# Fitting an antibody to a DUF4325 protein

The starting design is an antibody Fv set against a loop-rich face of a DUF4325 domain-containing protein from Lachnospiraceae. Every structure and binding outcome here is a computational prediction, not an assay result.

Target: MEKINLLNFRSNGSKIFSGRDKGIDARKKLKLNELDSQEQKIEVIVPKDTWSINSSFFGGLFESSIINLKEDGFRKKYIFKFDDGAALSEELQHNIDEGIYESLKDI

Starting design: VH: QVQLQQSDAELVKPGASVKISCKASGYTFTDYIIHWVKQKPEQGLEWIGYIFPSEGDTKYNEKFKGKATLTADKSSSTAYMQLNSLTSEDSAVYFCKMEEVGYWGQGTTLTVSS VL: DIVMTQSQKFMSTSLGNRVSVTCKASQNVYKYVAWFQQKPGQSPKTLIYSASTRHSGVPDRFTGSGSGTDFTLTINNVQSEDLAEYFCQQDFRPPFTFGGGTKLEIK

Predicted starting complex, target first:
């Protein structure tokens, strides 16, 4: 299972993930286009002290993956966890669900 | 030198709205979250919400949704909190606070009096 | 919501003594607790963040300890200027709740 870590892509001095441009930059630096062409699952590490993942950042990072894999394919391939291996909080899981919805709602 | 300068005390009537300002200096305004906190003498401190000025991202305490609206003006390095439909329960001192380095504004006293 | 409980509303001590102010979280907040000092008629002042890291300019007689659910602010060699109210706050997850406060009086 491949692992990617989001720690370096939070907005400066904040505990939130924000900004479509920052999401797009993270996608490039994490090489998600290459990872999407591979069969292996991807573990996405979210820092434990994260307060929010905004849909604009999420879309910049994952919209292409969501469109190509469809919702079910994306959810099977991308596994989100905290850096200690724990499952995300309900609120952060809701942020992810909203990001997926926003990426698909106009298709 | 980091400073958060809040607007002057307000005396307003019930049902009115007020907009409290928090002008930042001595750091890059768009780099840090600004929190808003309410304090009543008997009830201690309550977190109202935050704004991230870079994108305008906000998060609210559910208790204050519909009561408070947080905005930021990047060109003036100023955060704002608007309080609507004021009642005597809104009478308090309101603080802005910078995330990460913990600087607080001096407070703005709001008095809602009939 | 995470409840932060300061069971001691009032404490009284003499100059030079050591005092400990306690704060208990209703669920695990890891190290994400801050301590504030508020003197009458003033805004709060940050003393400690991340449970044990002193904010710039805070005397080293103030120490913070704890993790998980139990947190302590210790004031060694209490000085007359330490007359204040002390609050804890969790900053792990919104809403970022405060303890009820502990007023320190100096005989």
């Amino acid at each position: 299972m491949e692992k990617i870590n989001l720690l370096n892509f939070r907005s400066n001095g904040s505990k939130i993930f924000s900004g479509r441009d920052k999401g797009i930059d993270a996608r490039k630096k994490l090489k998600l286009n290459e990872l999407d062409s591979q069969e292996q699952k991807i573990e996405v590490i979210v820092p434990k002290d994260t307060w929010s993942i905004n849909s604009s950042f999420f879309g910049g990072l994952f919209e292409s993956s969501i469109i190509n894999l469809k919702e079910d394919g994306f959810r099977k391939k991308y596994i989100f966890k905290f850096d200690d291996g724990a499952a995300l909080s309900e609120e952060l899981q809701h942020n992810i669900d909203e990001g997926i919805y926003e990426s698909l709602k106009d298709i | 030198q980091v400073q958060l300068q809040q607007s002057d005390a307000e005396l307003v009537k019930p049902g009115a709205s007020v907009k409290i300002s928090c002008k930042a200096s001595g750091y890059t305004f768009t780099d840090y979250i600004i929190h808003w906190v309410k304090q009543k003498p008997e009830q201690g401190l309550e977190w109202i919400g935050y704004i991230f000025p870079s994108e305008g991202d906000t998060k609210y305490n559910e208790k204050f949704k519909g009561k408070a609206t947080l905005t930021a003006d990047k060109s003036s390095s100023t955060a704002y909190m608007q309080l609507n439909s004021l009642t005597s329960e809104d009478s308090a001192v309101y603080f802005c606070k910078m995330e990460e380095v913990g600087y607080w504004g001096q407070g703005t006293t709001l008095t809602v009096s009939s | 919501d995470i409840v932060m409980t300061q069971s001691q509303k009032f404490m009284s001590t003499s100059l030079g003594n050591r005092v400990s102010v306690t704060c208990k979280a209703s669920q695990n907040v890891y190290k994400y607790v801050a301590w504030f000092q508020q003197k009458p008629g003033q805004s709060p002042k940050t003393l400690i963040y991340s449970a044990s890291t002193r904010h710039s300019g805070v005397p080293d007689r103030f120490t913070g300890s704890g993790s998980g659910t139990d947190f302590t602010l210790t004031i060694n060699n209490v000085q007359s200027e330490d007359l204040a109210e002390y609050f804890c706050q969790q900053d792990f997850r919104p809403p970022f709740t405060f303890g009820g406060g502990t007023k320190l009086e100096i005989k």

Numbering runs sequentially along each chain, and binder residues are marked heavy or light.

Target W51 sits among heavy I33, H35, Y50 and E99 and light F96, and hydrogen-bonds to the backbone of light D91 and F92. On one side, CDR-H2 covers target I16, S18 and N54. On the other, CDR-L1 meets target K48 and D49. Heavy K59 and E99 form salt bridges with target E91 and K15, respectively.

## The heavy-chain loops

Problem: Heavy Y50 rests on target W51, and heavy F52 on target S11, S14, I16 and S18. What happens to binding with heavy Y50->T/F52->T?

Solution: Predicted binding gets much weaker, and no reliable pose emerges. Two threonines probably cannot fill the space of two rings.

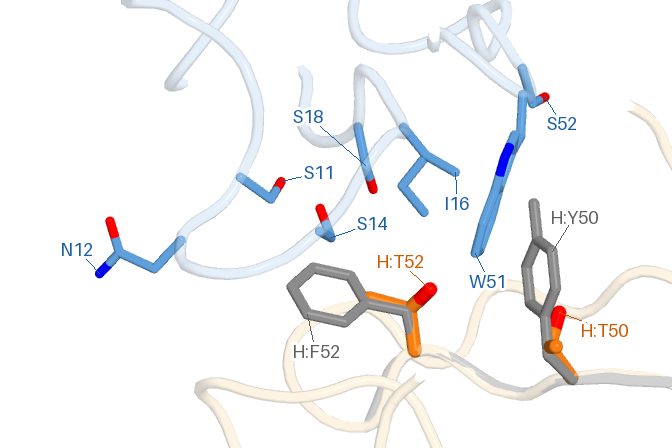
Heavy Y50->T/F52->T overlaid on the earlier pose near target I16 and W51, with old side chains gray, new ones orange and target residues blue. Dashes in these pictures mark polar contacts in a single prediction; the text counts only contacts that most of the models share.

Problem: Heavy D57 touches target I16 and hydrogen-bonds to target S18 and N54, while heavy E100 meets target G13. Is heavy D57->L/E100->Y affinity-enhancing, reducing or neutral?

Solution: Strongly reducing, by prediction, with no settled pose. Leucine cannot make aspartate's hydrogen bonds, though the bulky tyrosine may also contribute.

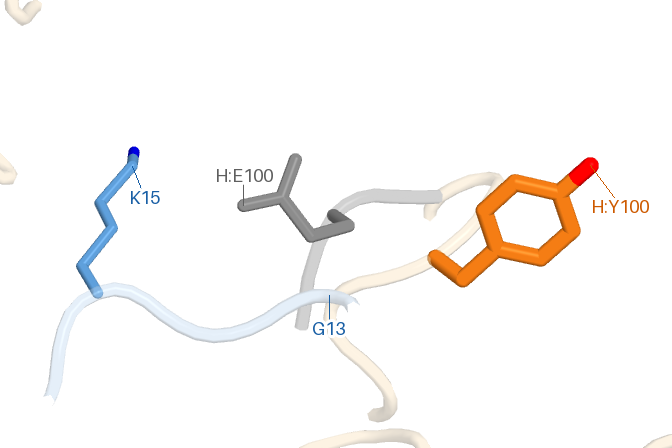
Heavy E100->Y overlaid on the earlier pose beside target G13 and K15.

Problem: Heavy H35 lies against target W51. Does heavy H35->S loosen the binder's hold?

Solution: No, the predicted hold becomes firmer, and this design replaces the start as the reference, the running best on which new designs are built. Serine makes no lasting target contact, so the gain may come from easing crowding around the tryptophan.

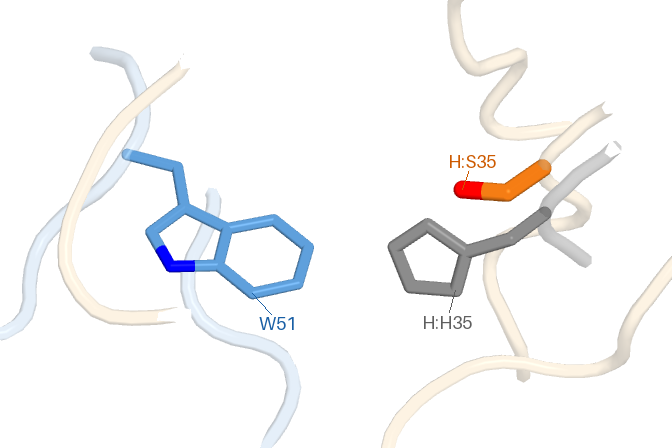
Heavy H35->S beside target W51.

Problem: Heavy F52 now covers target S11, I16 and S18, while light K31 has no stable target contact. Is heavy F52->L/light K31->N expected to enhance or reduce affinity?

Solution: It is expected to reduce it sharply. Without a dependable pose, contacts cannot say which replacement matters.

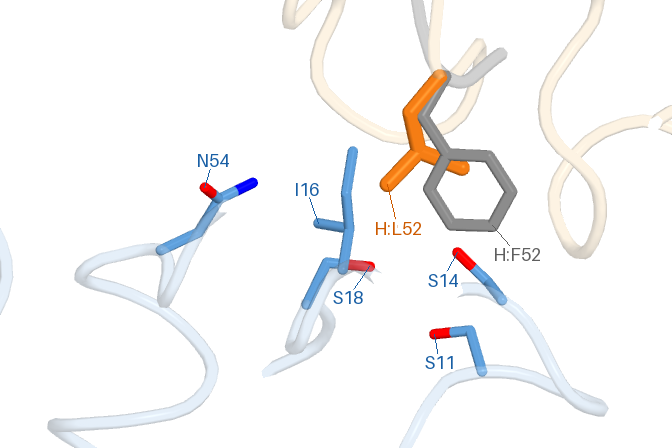
Heavy F52->L near target S11, I16 and S18.

Problem: Heavy E99 leans on target W51, and heavy E100 grazes target G13, S14 and K15. What happens if we go with heavy E99->L/E100->N?

Solution: Modelled binding gets far weaker, and the pose is unresolved. Removing both negative charges near target K15 may be costly, or leucine may fit poorly beside the tryptophan.

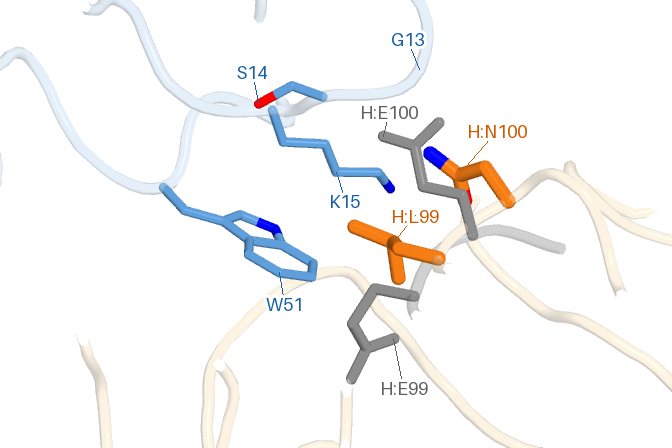
Heavy E99->L/E100->N with target G13, S14, K15 and W51.

## CDR-H2 and the light chain

Problem: Heavy F52 covers target S11, I16 and S18, and heavy E100 skims target G13 to K15. How would you categorise heavy F52->L/E100->V?

Solution: Affinity-neutral in the prediction, so the reference stays. Leucine only brushes its patch, while valine settles against target K15 and W51. A loss and a gain in packing may cancel.

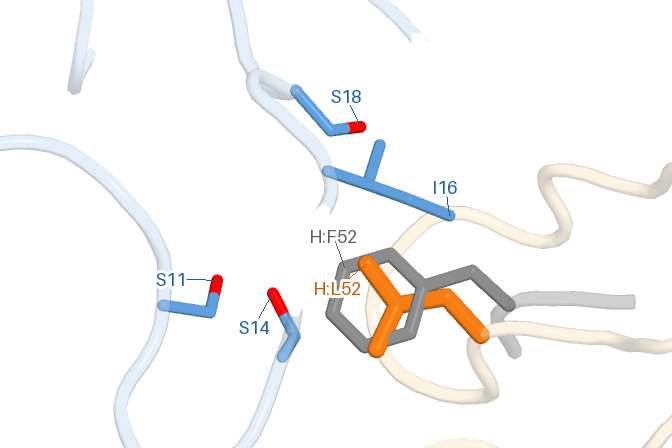
Heavy F52->L facing target S11, S14, I16 and S18.

Problem: Light Y32 rests on target D49, and heavy F52 on the patch around target I16. Does heavy F52->L/light Y32->N weaken the hold?

Solution: Yes, the computed hold is greatly reduced, with no trustworthy pose. Losing a ring on each flank may be more than this reference tolerates.

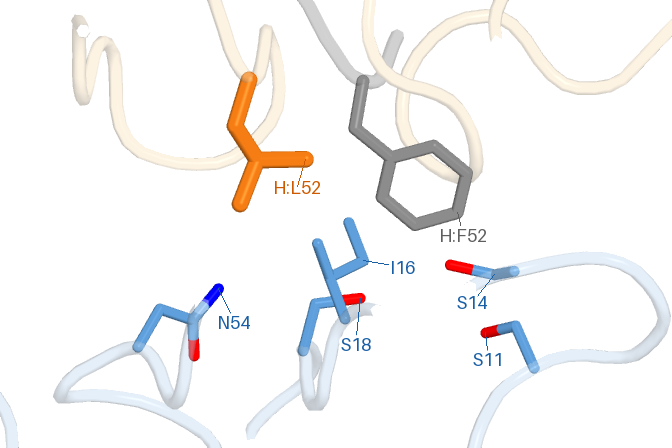
Heavy F52->L alongside target I16, S18 and N54.

Problem: Heavy D57 hydrogen-bonds to target S18 and N54, while light Y30 packs against and hydrogen-bonds to target K48. Should we expect heavy D57->G/light Y30->F to enhance or reduce affinity?

Solution: Expect a large reduction. The pose is uncertain, but both replacements remove hydrogen-bonding groups, and glycine may also loosen CDR-H2.

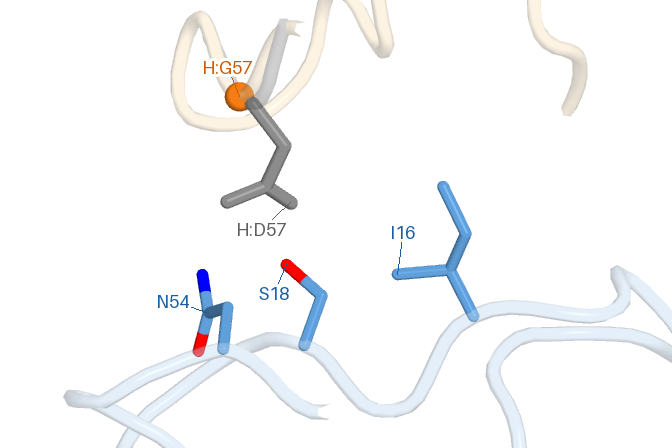
Heavy D57->G overlaid on the earlier pose near target I16, S18 and N54.

Problem: Light F96 touches target W51, and heavy F52 still covers target S11, I16 and S18. What does heavy F52->L/light F96->V do to binding?

Solution: Predicted binding improves, and both replacements join the reference. Leucine packs against target I16, and valine keeps contact with target W51. Heavy D31 gains a salt bridge to target K22, and heavy E55 leaves target G19 to hydrogen-bond with target N54 and S56. The hydrogen bonds from heavy D57 to target S18 and light Y30 to target K48 disappear.

The same leucine brings no gain with its earlier partners, so the smaller light V96 may be letting the interface reseat.

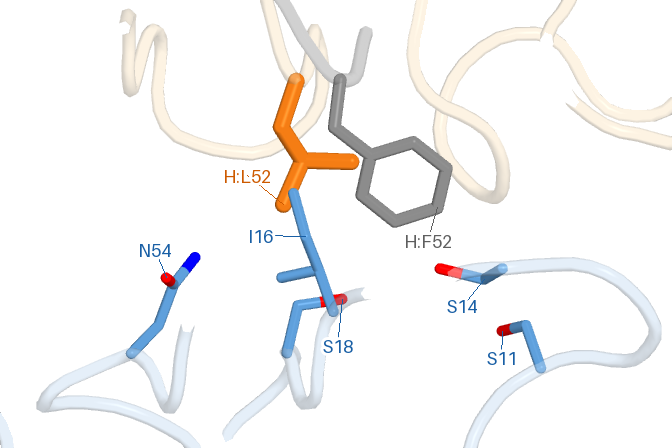
Heavy F52->L among target S14, I16 and N54.

## The rim around target K48 and D49

Problem: Heavy Y32 lies on target N12, and light Y30 on target K48. Is heavy Y32->W/light Y30->W enhancing, reducing or neutral?

Solution: Predicted to be neutral, and not kept. Both tryptophans preserve those contacts, and heavy W32 also reaches target G13. Extra ring area seems to buy little here.

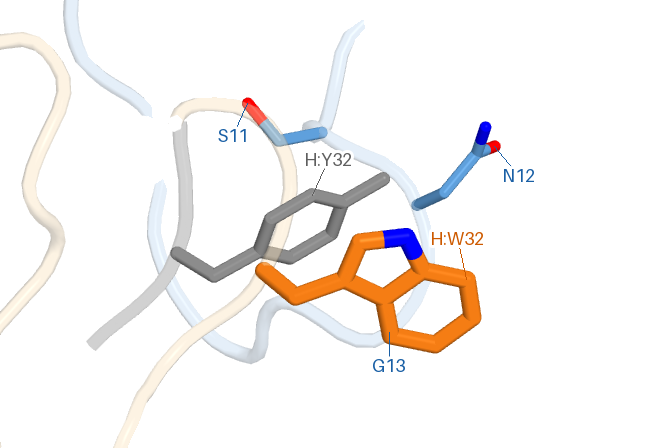
Heavy Y32->W beside target S11, N12 and G13.

Problem: Light Y30 and F92 both touch target K48. Light F92 also covers target D49, and its backbone hydrogen-bonds to target W51. Does light Y30->F/F92->Y reduce the hold?

Solution: No, the modelled hold is about the same, and the reference stands. Both rings keep their contacts, while heavy E100 now sits near the like-charged target D49. Tolerance of light F30 here hints that heavy D57->G is the costlier half of that earlier pair.

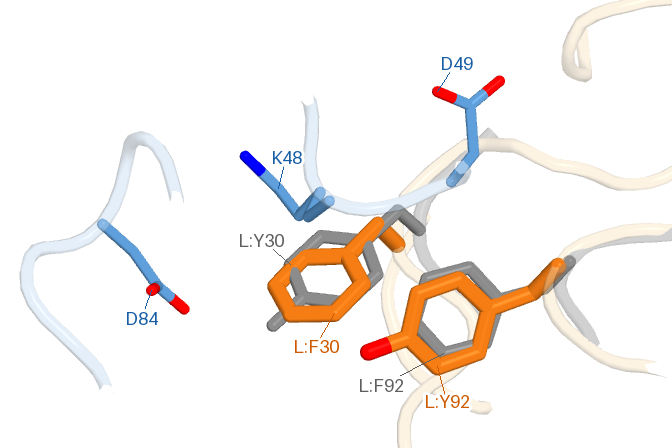
Light Y30->F/F92->Y near target K48, D49 and D84.

Problem: The ring of light F92 lies across target K48 and D49. Is light F92->K expected to enhance or reduce affinity?

Solution: It is expected to reduce it. The backbone bond to target W51 survives, but the packing goes, as does the salt bridge from heavy D31 to target K22. A flexible, positive side chain is probably a poor substitute for a ring beside target K48.

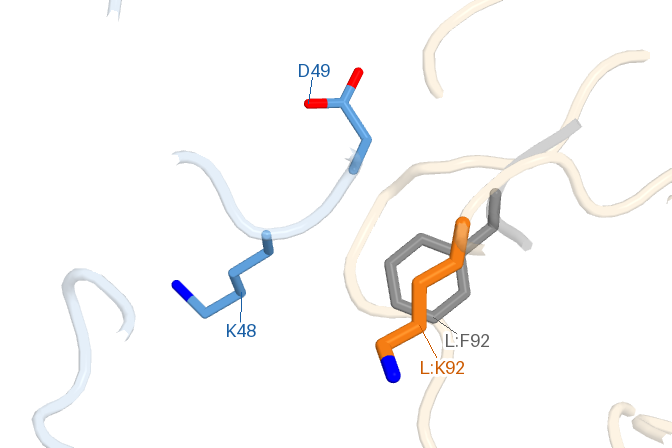
Light F92->K beside target K48 and D49.

Problem: Light Y32 contacts target K48 and D49, and light P94 sits against target W51. What happens with light Y32->R/P94->Y?

Solution: Computed binding gets much weaker, with no convincing pose. Arginine could in principle pair with target D49, but its length may not fit, and replacing proline with tyrosine may distort CDR-L3.

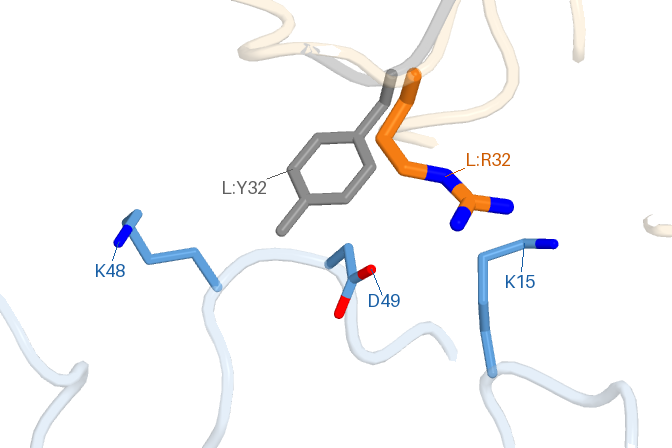
Light Y32->R near target K15, K48 and D49.

## The CDR3 loops at target K15 and W51

Problem: Heavy E100 touches target G13, and light Y32 rests on target K48 and D49. Which category fits heavy E100->V/light Y32->N?

Solution: Affinity-enhancing, by prediction, and this becomes the reference. Valine packs against target G13 and K15, with a backbone-to-backbone hydrogen bond to that glycine. Asparagine stays against target D49, and both it and the light D91 backbone hydrogen-bond to target K15. Heavy D31 loses its bridge to target K22, and heavy D57 its bond to target N54.

The pair plausibly suits both parts of a lysine, offering nonpolar surface to the stem and acceptors to the tip. Context matters, since each replacement appears earlier in a design that is not kept.

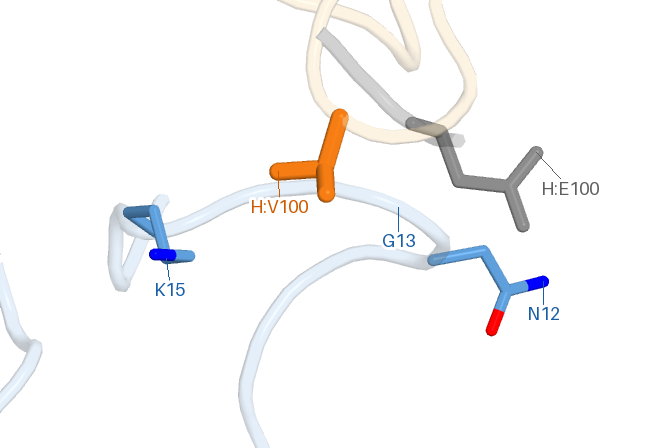
Heavy E100->V beside target N12, G13 and K15.

Problem: Light P94 still presses on target W51. Does light P94->E loosen the hold?

Solution: Yes, the predicted hold is far weaker, and no clear pose forms. Proline probably supplies both loop shape and a compact nonpolar surface, which also fits the earlier result with tyrosine here.

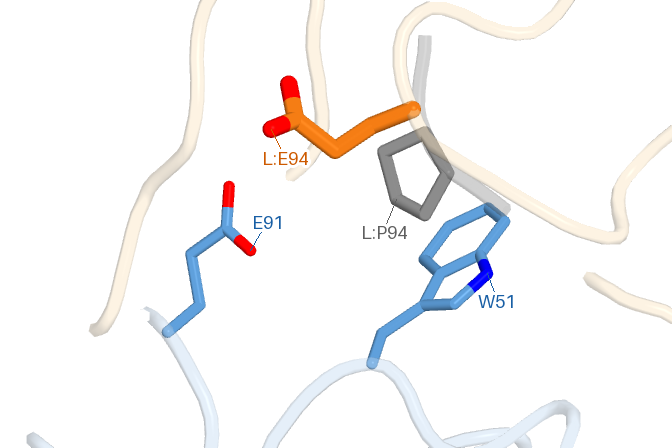
Light P94->E near target W51 and E91.

## The CDR-H2 edge

Problem: Heavy S54 has no consistent target contact, and light Y30 lies on target K48. Should heavy S54->D/light Y30->L be expected to enhance or reduce affinity?

Solution: It is expected to enhance it, and both replacements enter the reference. Aspartate only grazes target S18 and G19, leucine just brushes target K48, and heavy V100 loses its backbone bond to target G13. These contacts do not explain the gain.

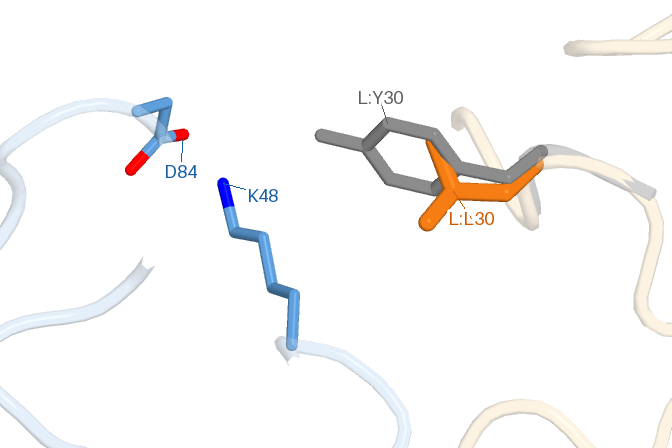
Light Y30->L near target K48 and D84.

Problem: Heavy E55 hydrogen-bonds to target N54 and S56, and heavy V100 rests on target K15. What happens to binding with heavy E55->D/V100->G?

Solution: Predicted binding gets weaker. Aspartate keeps only the bond to target N54, while glycine gives up the lysine and merely skims target G13. Both residues are likely too short for their jobs.

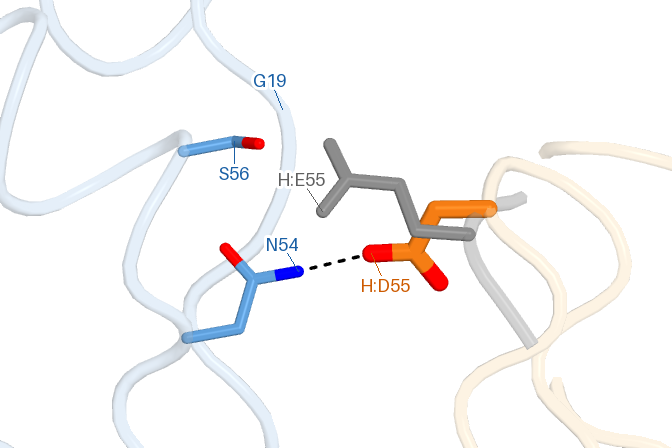
Heavy E55->D with target G19, N54 and S56.

Problem: Heavy Y50 spans target I16 and W51, while heavy E55 bonds to target N54 and S56. Is heavy Y50->L/E55->H enhancing, reducing or neutral?

Solution: Predicted to be reducing. The pose shifts, leucine scarcely reaches either partner, and histidine lies on target G19 without the hydrogen bonds. Heavy I33 slides from target I16 and W51 to S14, and heavy V100 leaves target K15. New contacts from heavy D31 to target N12 and heavy W47 to target W51 apparently do not compensate.

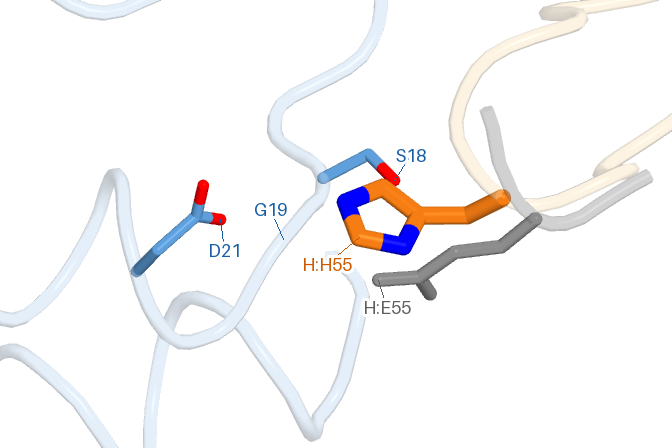
Heavy E55->H near target S18, G19 and D21, with the old binder overlaid on the new pose.

## What this target wants

The best design carries heavy H35->S/F52->L/S54->D/E100->V and light Y30->L/Y32->N/F96->V. It is predicted to bind far better than the start, with a confidently modelled interface.

Final design: VH: QVQLQQSDAELVKPGASVKISCKASGYTFTDYIISWVKQKPEQGLEWIGYILPDEGDTKYNEKFKGKATLTADKSSSTAYMQLNSLTSEDSAVYFCKMEVVGYWGQGTTLTVSS VL: DIVMTQSQKFMSTSLGNRVSVTCKASQNVLKNVAWFQQKPGQSPKTLIYSASTRHSGVPDRFTGSGSGTDFTLTINNVQSEDLAEYFCQQDFRPPVTFGGGTKLEIK

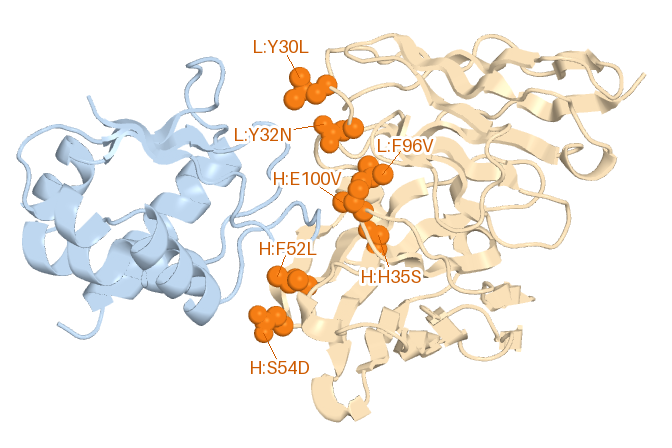
The final complex, with the target pale blue, the binder pale orange and side chains that differ from the start as orange spheres.

The predictions favor a snug but uncrowded pocket for target W51, lined by heavy I33, Y50 and E99 and light D91, P94 and V96, with a small serine at heavy 35. Next door, heavy I33, Y50 and L52 give target I16 a nonpolar cover.

At target K15, they favor nonpolar packing from heavy V100 together with polar partners in light N32 and D91. Light 92 does best with an aromatic ring over target K48 and D49, whereas light 30 accepts several rings or leucine. Around the edge, heavy E55 reaches target N54 and S56, heavy D57 bonds to target N54, and heavy D31 and K59 form salt bridges with target K22 and E91.

The predictions argue most directly against glutamate at light 94 and lysine at light 92. Paired replacements also caution against shrinking heavy Y50, shortening heavy E55, removing the acids at heavy 57 and 99, or putting glycine at heavy 100, though none of these is tested alone.